# Designing a minibinder against RNA 2',3'-cyclic phosphodiesterase

The binder covers a patch of strands and loops where aromatic side chains lie among several arginines. This surface belongs to RNA 2',3'-cyclic phosphodiesterase from a Betaproteobacteria bacterium, and the 89-residue binder meets it with helix 1, the following loop and helix 5. All structures and outcomes here are computed, not measured in the lab.

Target sequence: MCPDASARAGMRSADAEPRLRAFFALWPPEAVRSELLGWAQACRASTEGRLVRRENLHATLAFLGEIDRGRLPELAVLAQEIVAERFELVLDRVGYWPHNRIVYATAESMPAPLSALAGALALRLAGAGFRIEERPYFAHVTLLRAARRAPAGVRVASLLWQVDTLALVQSVRSGGRLVYQPLERWTLAD

Starting binder: MSEEEKIIEELHEDLFDDLNIMGYQVSEKDLYRVFKSFAKKAEEEGVEELLESEEFDEFVIKGVANVNPETIKRQFKSHLERFLEEKKQ

In silico complex, binder last:
């Protein structure tokens, strides 16, 4: 019987760096990721943009930046203590930001539970001494980078995302690329 | 590419990515130009002095849409301080 390699990999590589770059996010399930990739593909020809990797698709809730690894247990406690119900997020718009050349998915109508979750998380993080963005929350999922122009002739159907998972995510450099790796996930109530 | 230039490129990529994660709109070319310039000057001139400079103010006014200037300043500070730390290793 072969030894279990999973224990070895998780201990050494995850604990090597004293600091990490992190953020809280809504983490899409596979069905939502597949639909978002379809949207991104539909936008490629008219924008000449570069697809975001399937594994990197997410909607940011709270950006932390560089933090001490020793604060991860504190972040887990804060996340566990959030009292929030699951909710529906309907993605139904594609936008384009010309300054950074990003094509993104978003919702025309931002659900009140999402704004409440983002606000509750921000308040708890600020109370723990993390610096948190004070701008109104705007949910988006990056679909394409380096897009030369806005998408044209693309219609997207409404995409229902039943949001039930909050993730703490790290950004790591692997093979010269930035990769987003969930560190821990929490299930929202109900 | 020198070790210093490699560090500058990686940290600039991290800074750009962080701003995108936050939903800020900044030109990658302008960001790289300013970050690289400041990284090369940071040890002699000091990070705080660079972030209070007219050059930085002009970058924020002309190069970044819909952002709080203090947030951009904090992000630059964090990445420049990381550069100085990594340069010394």
């Amino acid at each position: 019987m072969c030894p279990d390699a999973s224990a070895r990999a998780g201990m050494r590589s995850a604990d090597a760096e004293p600091r990490l770059r992190a953020f809280f996010a809504l983490w899409p399930p596979e069905a939502v990721r597949s639909e978002l990739l379809g949207w991104a593909q539909a936008c490629r020809a008219s924008t000449e943009g570069r697809l975001v990797r399937r594994e990197n698709l997410h909607a940011t809730l709270a950006f932390l930046g560089e933090i001490d690894r020793g604060r991860l247990p504190e972040l887990a406690v804060l996340a566990q203590e959030i009292v929030a119900e699951r909710f529906e997020l309907v993605l139904d718009r594609v936008g384009y930001w010309p300054h950074n050349r990003i094509v993104y998915a978003t919702a025309e109508s931002m659900p009140a539970p999402l704004s409440a979750l983002a606000g509750a998380l921000a308040l708890r993080l600020a109370g723990a001494g993390f610096r948190i963005e004070e701008r109104p929350y705007f949910a988006h999922v990056t679909l394409l980078r380096a897009a030369r122009r806005a998408p044209a002739g693309v219609r997207v159907a409404s995409l229902l995302w039943q949001v039930d998972t909050l993730a703490l995510v790290q950004s790591v450099r692997s093979g010269g690329r930035l990769v987003y790796q969930p560190l821990e996930r929490w299930t929202l109530a109900d | 590419m020198s070790e210093e230039e490699k560090i500058i490129e990686e940290l600039h990529e991290d800074l750009f990515d962080d701003l995108n994660i936050m939903g800020y709109q900044v030109s990658e070319k302008d960001l790289y130009r300013v970050f690289k310039s400041f990284a090369k000057k940071a040890e002699e001139e000091g990070v705080e002095e660079l972030l209070e400079s007219e050059e930085f103010d002009e970058f924020v006014i002309k190069g970044v849409a819909n952002v709080n200037p203090e947030t951009i300043k904090r992000q630059f500070k964090s990445h420049l301080e990381r550069f100085l730390e990594e340069k010394k290793q």

Each round changes the parent, meaning the best binder so far.

1. Does p.Asn20Asp, in helix 1, damage binding to the target? Prediction: it does; binding suffers. Binder Asn20 hydrogen-bonds to target Asn100 and rests against target Ile102. Aspartate trades both for a salt bridge with target Arg145, apparently a poor exchange. The parent stays.

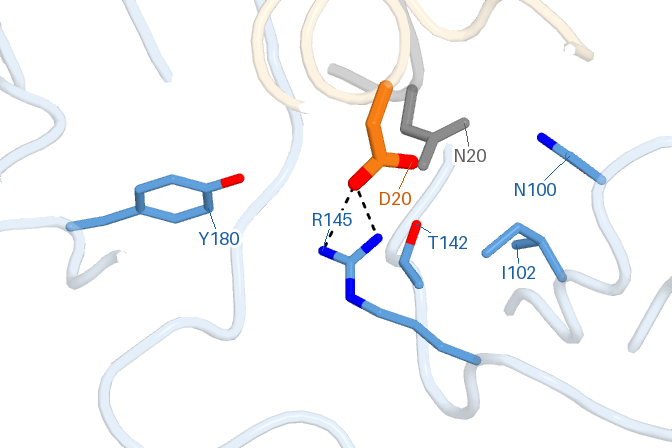
Binder p.Asn20Asp, with the old side chain gray, the new one orange, and target residues including Asn100, Ile102 and Arg145 blue. The close-ups each come from a single predicted structure, whose polar contacts are dashed; the text follows the consensus of the predictions, so the two can differ.

2. Would the loop variant p.Ser27Asn outcompete the parent for the target? Prediction: yes, plausibly it would. Either side chain only grazes target His99, so local contacts do not explain the gain. Elsewhere, binder Arg74 gains a salt bridge to target Glu133 and binder Ser78 a hydrogen bond to target Glu66, which may help. The change is carried forward.

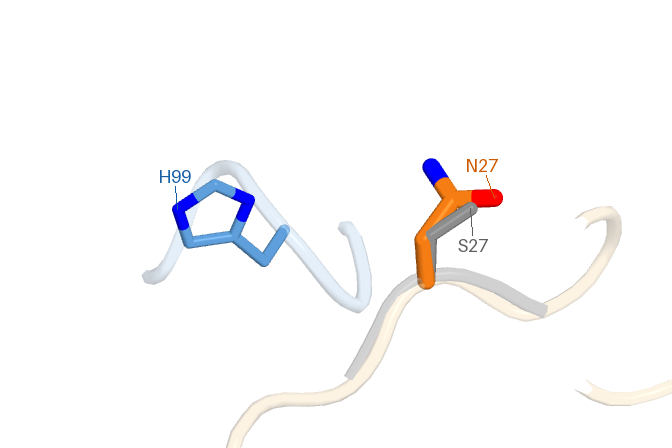
Binder p.Ser27Asn beside target His99.

3. Does p.Asp17His, in helix 1, weaken or strengthen the binder's grip? Prediction: it weakens it greatly. Binder Asp17 forms a salt bridge with target Arg145, hydrogen-bonds to target Tyr180 and lies against that ring and target Leu178. Histidine keeps only the leucine contact, suggesting that this site needs a compact, negatively charged group. Asp17 stays.

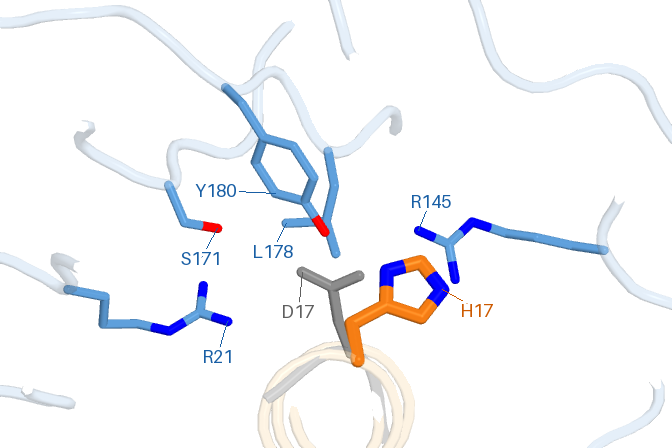
Binder p.Asp17His among target Arg21, Arg145, Leu178 and Tyr180.

4. What is the binding outcome of p.Met22Leu, at the end of helix 1? Prediction: essentially unchanged binding. Both residues touch target Phe63 and Glu133 and make a backbone hydrogen bond to target Arg135. One hydrophobic side chain seems to stand in for the other, and the parent is retained.

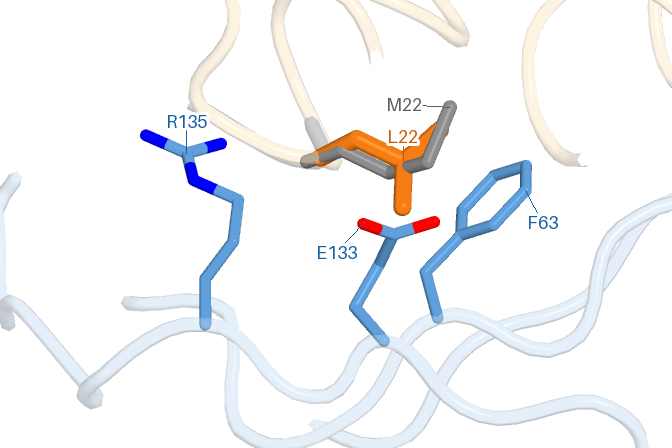
Binder p.Met22Leu with target Phe63, Glu133 and Arg135.

5. Does p.Thr71Met, in helix 5, damage binding? Prediction: it doesn't; binding improves. Threonine touches and hydrogen-bonds to target Glu133, whereas methionine lies against target Arg131. Binder Met22 and Arg74 also lose their contacts with that glutamate. Packing a long, nonpolar side chain against the arginine may outweigh these losses. The change joins the parent.

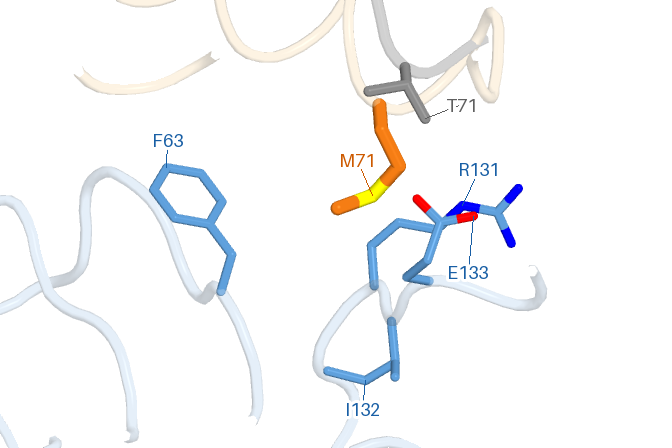
Binder p.Thr71Met near target Phe63, Arg131, Ile132 and Glu133.

6. Would p.Asn20Asp, made in this updated parent, outcompete it? Prediction: no, plausibly it would lose by a wide margin. Contacts with target Asn100 and Ile102 again give way to a salt bridge with target Arg145, now joined by a hydrogen bond to target Thr142. The neutral amide appears better suited in both backgrounds and is kept.

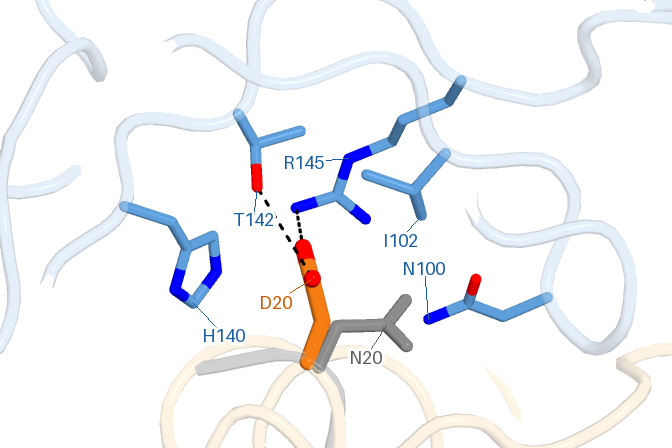
Binder p.Asn20Asp with target Asn100, Ile102, Thr142 and Arg145.

7. Does p.Glu10Asp, in helix 1, loosen or tighten the grip? Prediction: neither; the grip is essentially unchanged. Both acids merely brush target Arg173, so shortening the side chain probably has little to disturb. The parent stands.

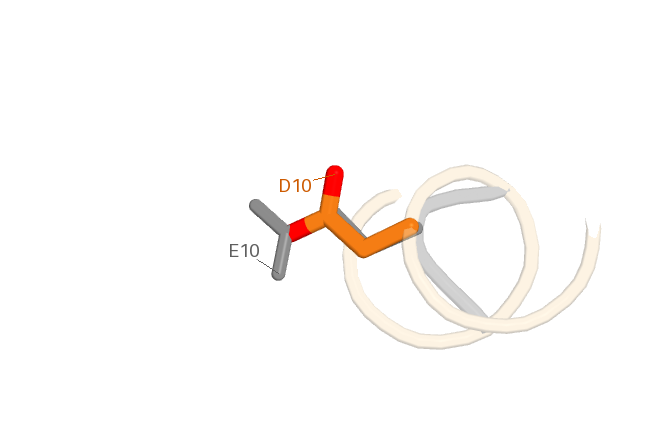
Binder p.Glu10Asp, with no target residue near enough to draw.

8. How would you characterise binding after the loop change p.Tyr24Glu? Prediction: impaired binding. The tyrosine rests on target Glu133 and Arg135 and hydrogen-bonds to the former. Glutamate pairs with that arginine but gives up the ring's packing and brings a like charge near target Glu133. Binder Met22 also loses its backbone bond to target Arg135. These costs probably exceed the gain, and Tyr24 stays.

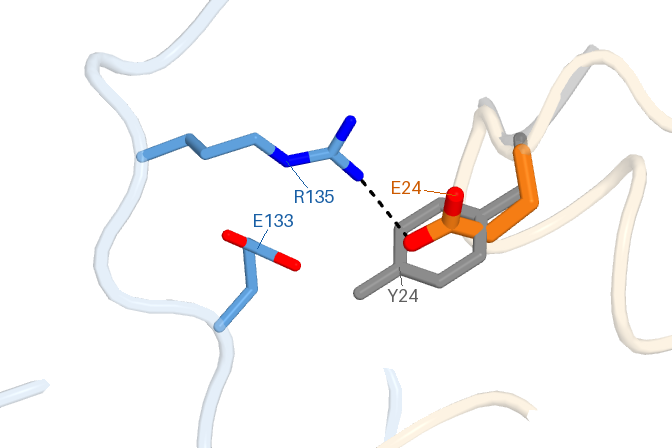
Binder p.Tyr24Glu beside target Glu133 and Arg135.

9. Does p.Gly23Ser, in the same loop, harm binding? Prediction: it does; binding suffers. Glycine scarcely meets target Trp97, Arg135 and His140. Serine contacts the tryptophan, hydrogen-bonds to the histidine and makes a backbone bond to the arginine. These added contacts do not explain the loss; perhaps the loop needs a backbone shape that glycine adopts more easily. The change is dropped.

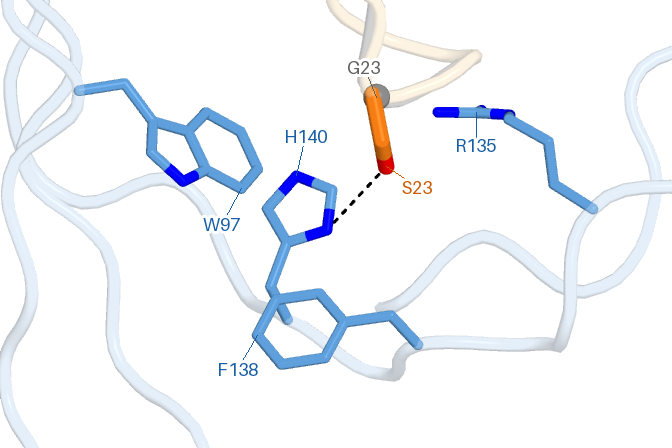
Binder p.Gly23Ser among target Trp97, Arg135, Phe138 and His140.

10. Would the helix 1 variant p.Asp18Glu outcompete the parent? Prediction: no, plausibly it would lose. Both acids pair with target Arg21 and touch target Phe63, but glutamate also presses against the arginine. Binder Gln75 and Ser78 gain hydrogen bonds to that arginine, while binder Asp14 loses its packing and salt bridge there, and binder Asp17 loses its hydrogen bond to target Tyr180. The extra length seems to upset the surrounding network. Asp18 remains.

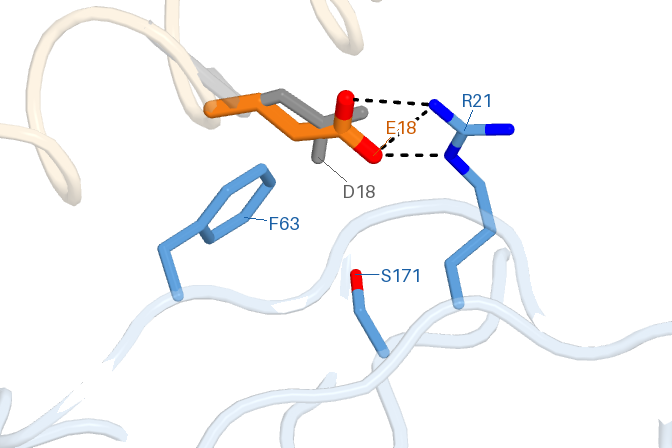
Binder p.Asp18Glu with target Arg21, Phe63 and Ser171.

11. Do p.Phe16Tyr and p.Met22Gln in helix 1, together with p.Gln25Met in the loop, weaken or strengthen the grip? Prediction: they weaken it greatly. The three positions keep their respective contacts with target Asn100, with target Phe63 and Arg135, and with target Trp97. The tyrosine even adds a hydrogen bond to the backbone of target Asn100. The contacts leave the decline unexplained. A polar glutamine against the phenylalanine could be costly, but no single change can be blamed, and none is kept.

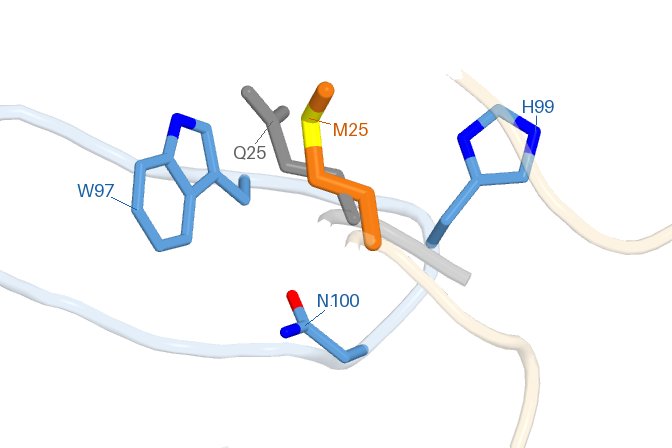
Binder p.Gln25Met near target Trp97, His99 and Asn100.

12. What is the binding outcome of p.Glu13Lys, in helix 1? Prediction: about the same binding. Glutamate forms a salt bridge with target Arg173, which lysine hardly reaches. That bridge appears dispensable, perhaps because water competes well for such charges. The parent is unaltered.

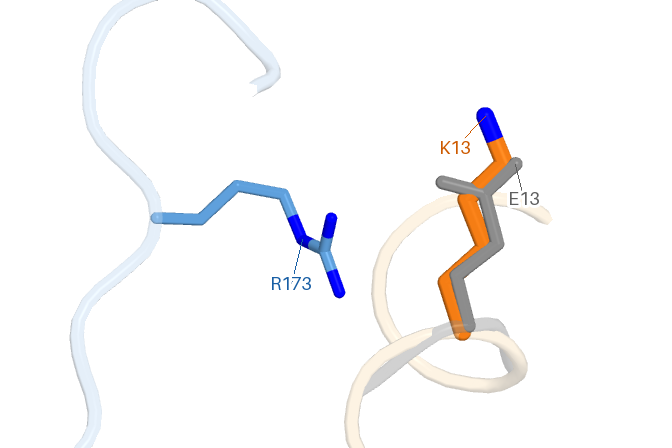
Binder p.Glu13Lys beside target Arg173.

13. Does p.Asp14Asn, in helix 1, damage binding? Prediction: it doesn't; binding is stable. Salt bridges to target Arg21 and Arg173 become hydrogen bonds, and packing against the former persists. A neutral partner of similar shape seems sufficient, though a new bridge from binder Glu85 to target Arg19 may compensate. The parent keeps Asp14.

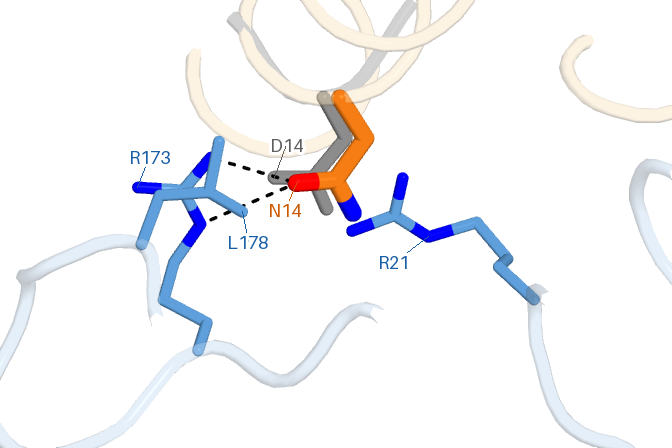
Binder p.Asp14Asn with target Arg21, Arg173 and Leu178.

14. Would a variant combining p.Met22Glu in helix 1 with p.Gln75Glu and p.Arg82Glu in helix 5 outcompete the parent? Prediction: no, plausibly it would lose heavily. In the parent, binder Met22 and Gln75 lie against target Phe63, and binder Arg82 skims target Glu66. The variant cannot be placed reliably on the target, so its contacts are unknown. Acids beside an aromatic ring or another acid may be unfavorable, but their effects cannot be separated. All three are discarded.

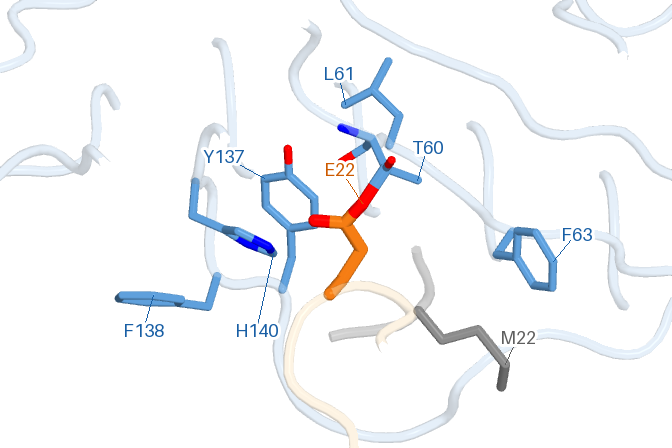
Binder p.Met22Glu with target Thr60, Phe63, Phe138 and His140.

15. Does the loop change p.Asn27Ala weaken or strengthen the grip? Prediction: neither; it holds about steady. Both residues make only glancing contact with target His99, while charge pairings shift around binder Arg82 and Glu85. Since alanine does about as well, the gain in round 2 probably does not depend on the amide. Asn27 is retained.

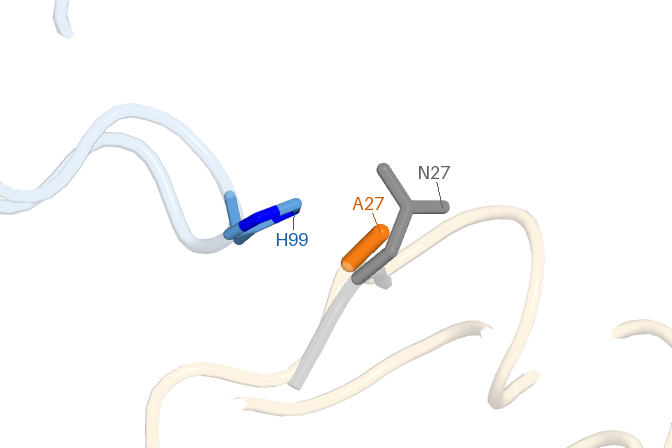
Binder p.Asn27Ala beside target His99.

16. How would you characterise binding after p.Arg74Trp, p.Gln75Ile and p.His79Phe, all in helix 5? Prediction: improved binding. Binder Arg74 holds a positive charge against target Arg131; tryptophan keeps the packing without the repulsion and also reaches target Phe63 and Leu64. Isoleucine, like glutamine, rests on target Phe63, and binder position 79 still scarcely meets target Arg21. Less repulsion and broader nonpolar contact are plausible causes, although no change is tested alone. All three are carried forward.

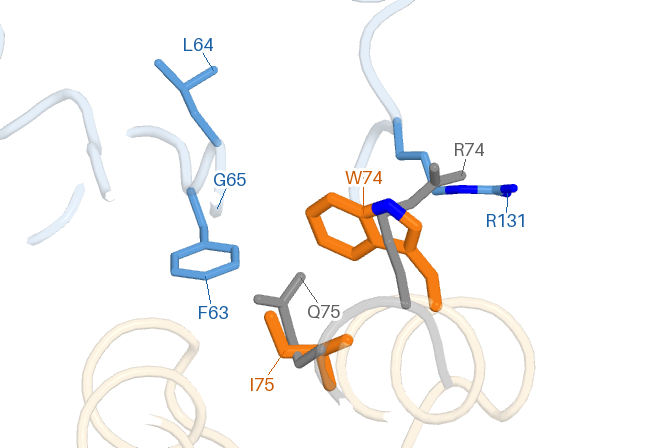
Binder p.Arg74Trp and p.Gln75Ile with target Phe63, Leu64, Gly65 and Arg131.

17. Does p.Asp18Glu damage binding in this updated parent? Prediction: it does; binding suffers. Glutamate keeps the contacts with target Arg21 and Phe63 and again leans on the arginine. Binder Asp14 loses its backbone bond, packing and salt bridge to that arginine, and new contacts elsewhere apparently fail to compensate. As in round 10, the longer acid seems to displace a neighbor, and it is not kept.

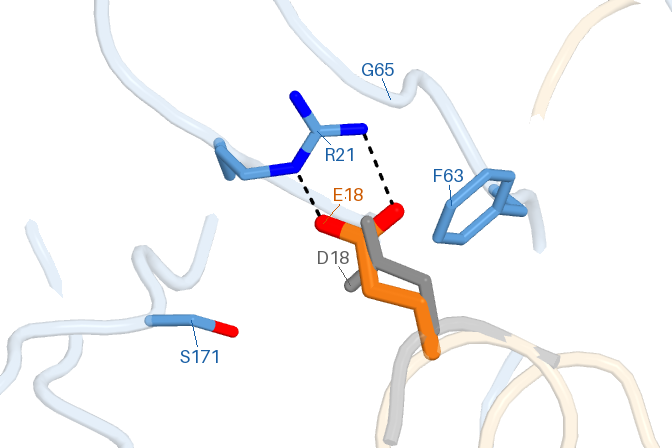
Binder p.Asp18Glu near target Arg21, Phe63, Gly65 and Ser171.

The best design overall comes from round 16 and is predicted to bind far better than the start. It carries p.Ser27Asn, p.Thr71Met, p.Arg74Trp, p.Gln75Ile and p.His79Phe.

Final binder: MSEEEKIIEELHEDLFDDLNIMGYQVNEKDLYRVFKSFAKKAEEEGVEELLESEEFDEFVIKGVANVNPEMIKWIFKSFLERFLEEKKQ

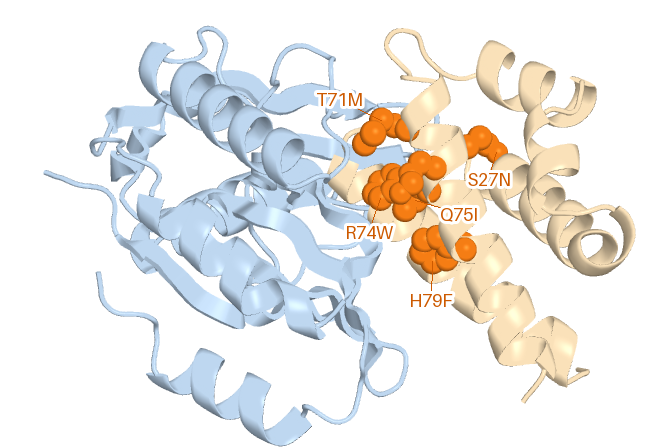
The final complex, with the target pale blue, the binder pale orange and side chains that differ from the start as orange spheres.

Against this target, the predictions favor short acids on helix 1: binder Asp17 facing target Arg21, Arg145 and Tyr180, and binder Asp18 facing target Arg21. Beside them, they favor neutral Asn20 and accept methionine or leucine at binder position 22. Binder Ile21, never varied, sits against target Phe23, Thr60, Phe63 and Tyr180. In the binder's loop, Gly23 and Tyr24 fare better than the alternatives tried. On helix 5, the predictions favor nonpolar side chains over target Phe63 and Arg131: binder Met71, and Trp74 with Ile75, the last two tested only alongside Phe79.

Binder positions 10, 13 and 14 tolerate the changes tried, and position 27 accepts asparagine or alanine. The predictions argue against histidine at binder position 17, a longer acid at 18, serine at 23, acids at 20 or 24, and the combinations in rounds 11 and 14, both of which put a polar residue at 22. Even on this arginine-rich surface, an added salt bridge need not improve predicted binding when it costs existing packing and hydrogen bonds.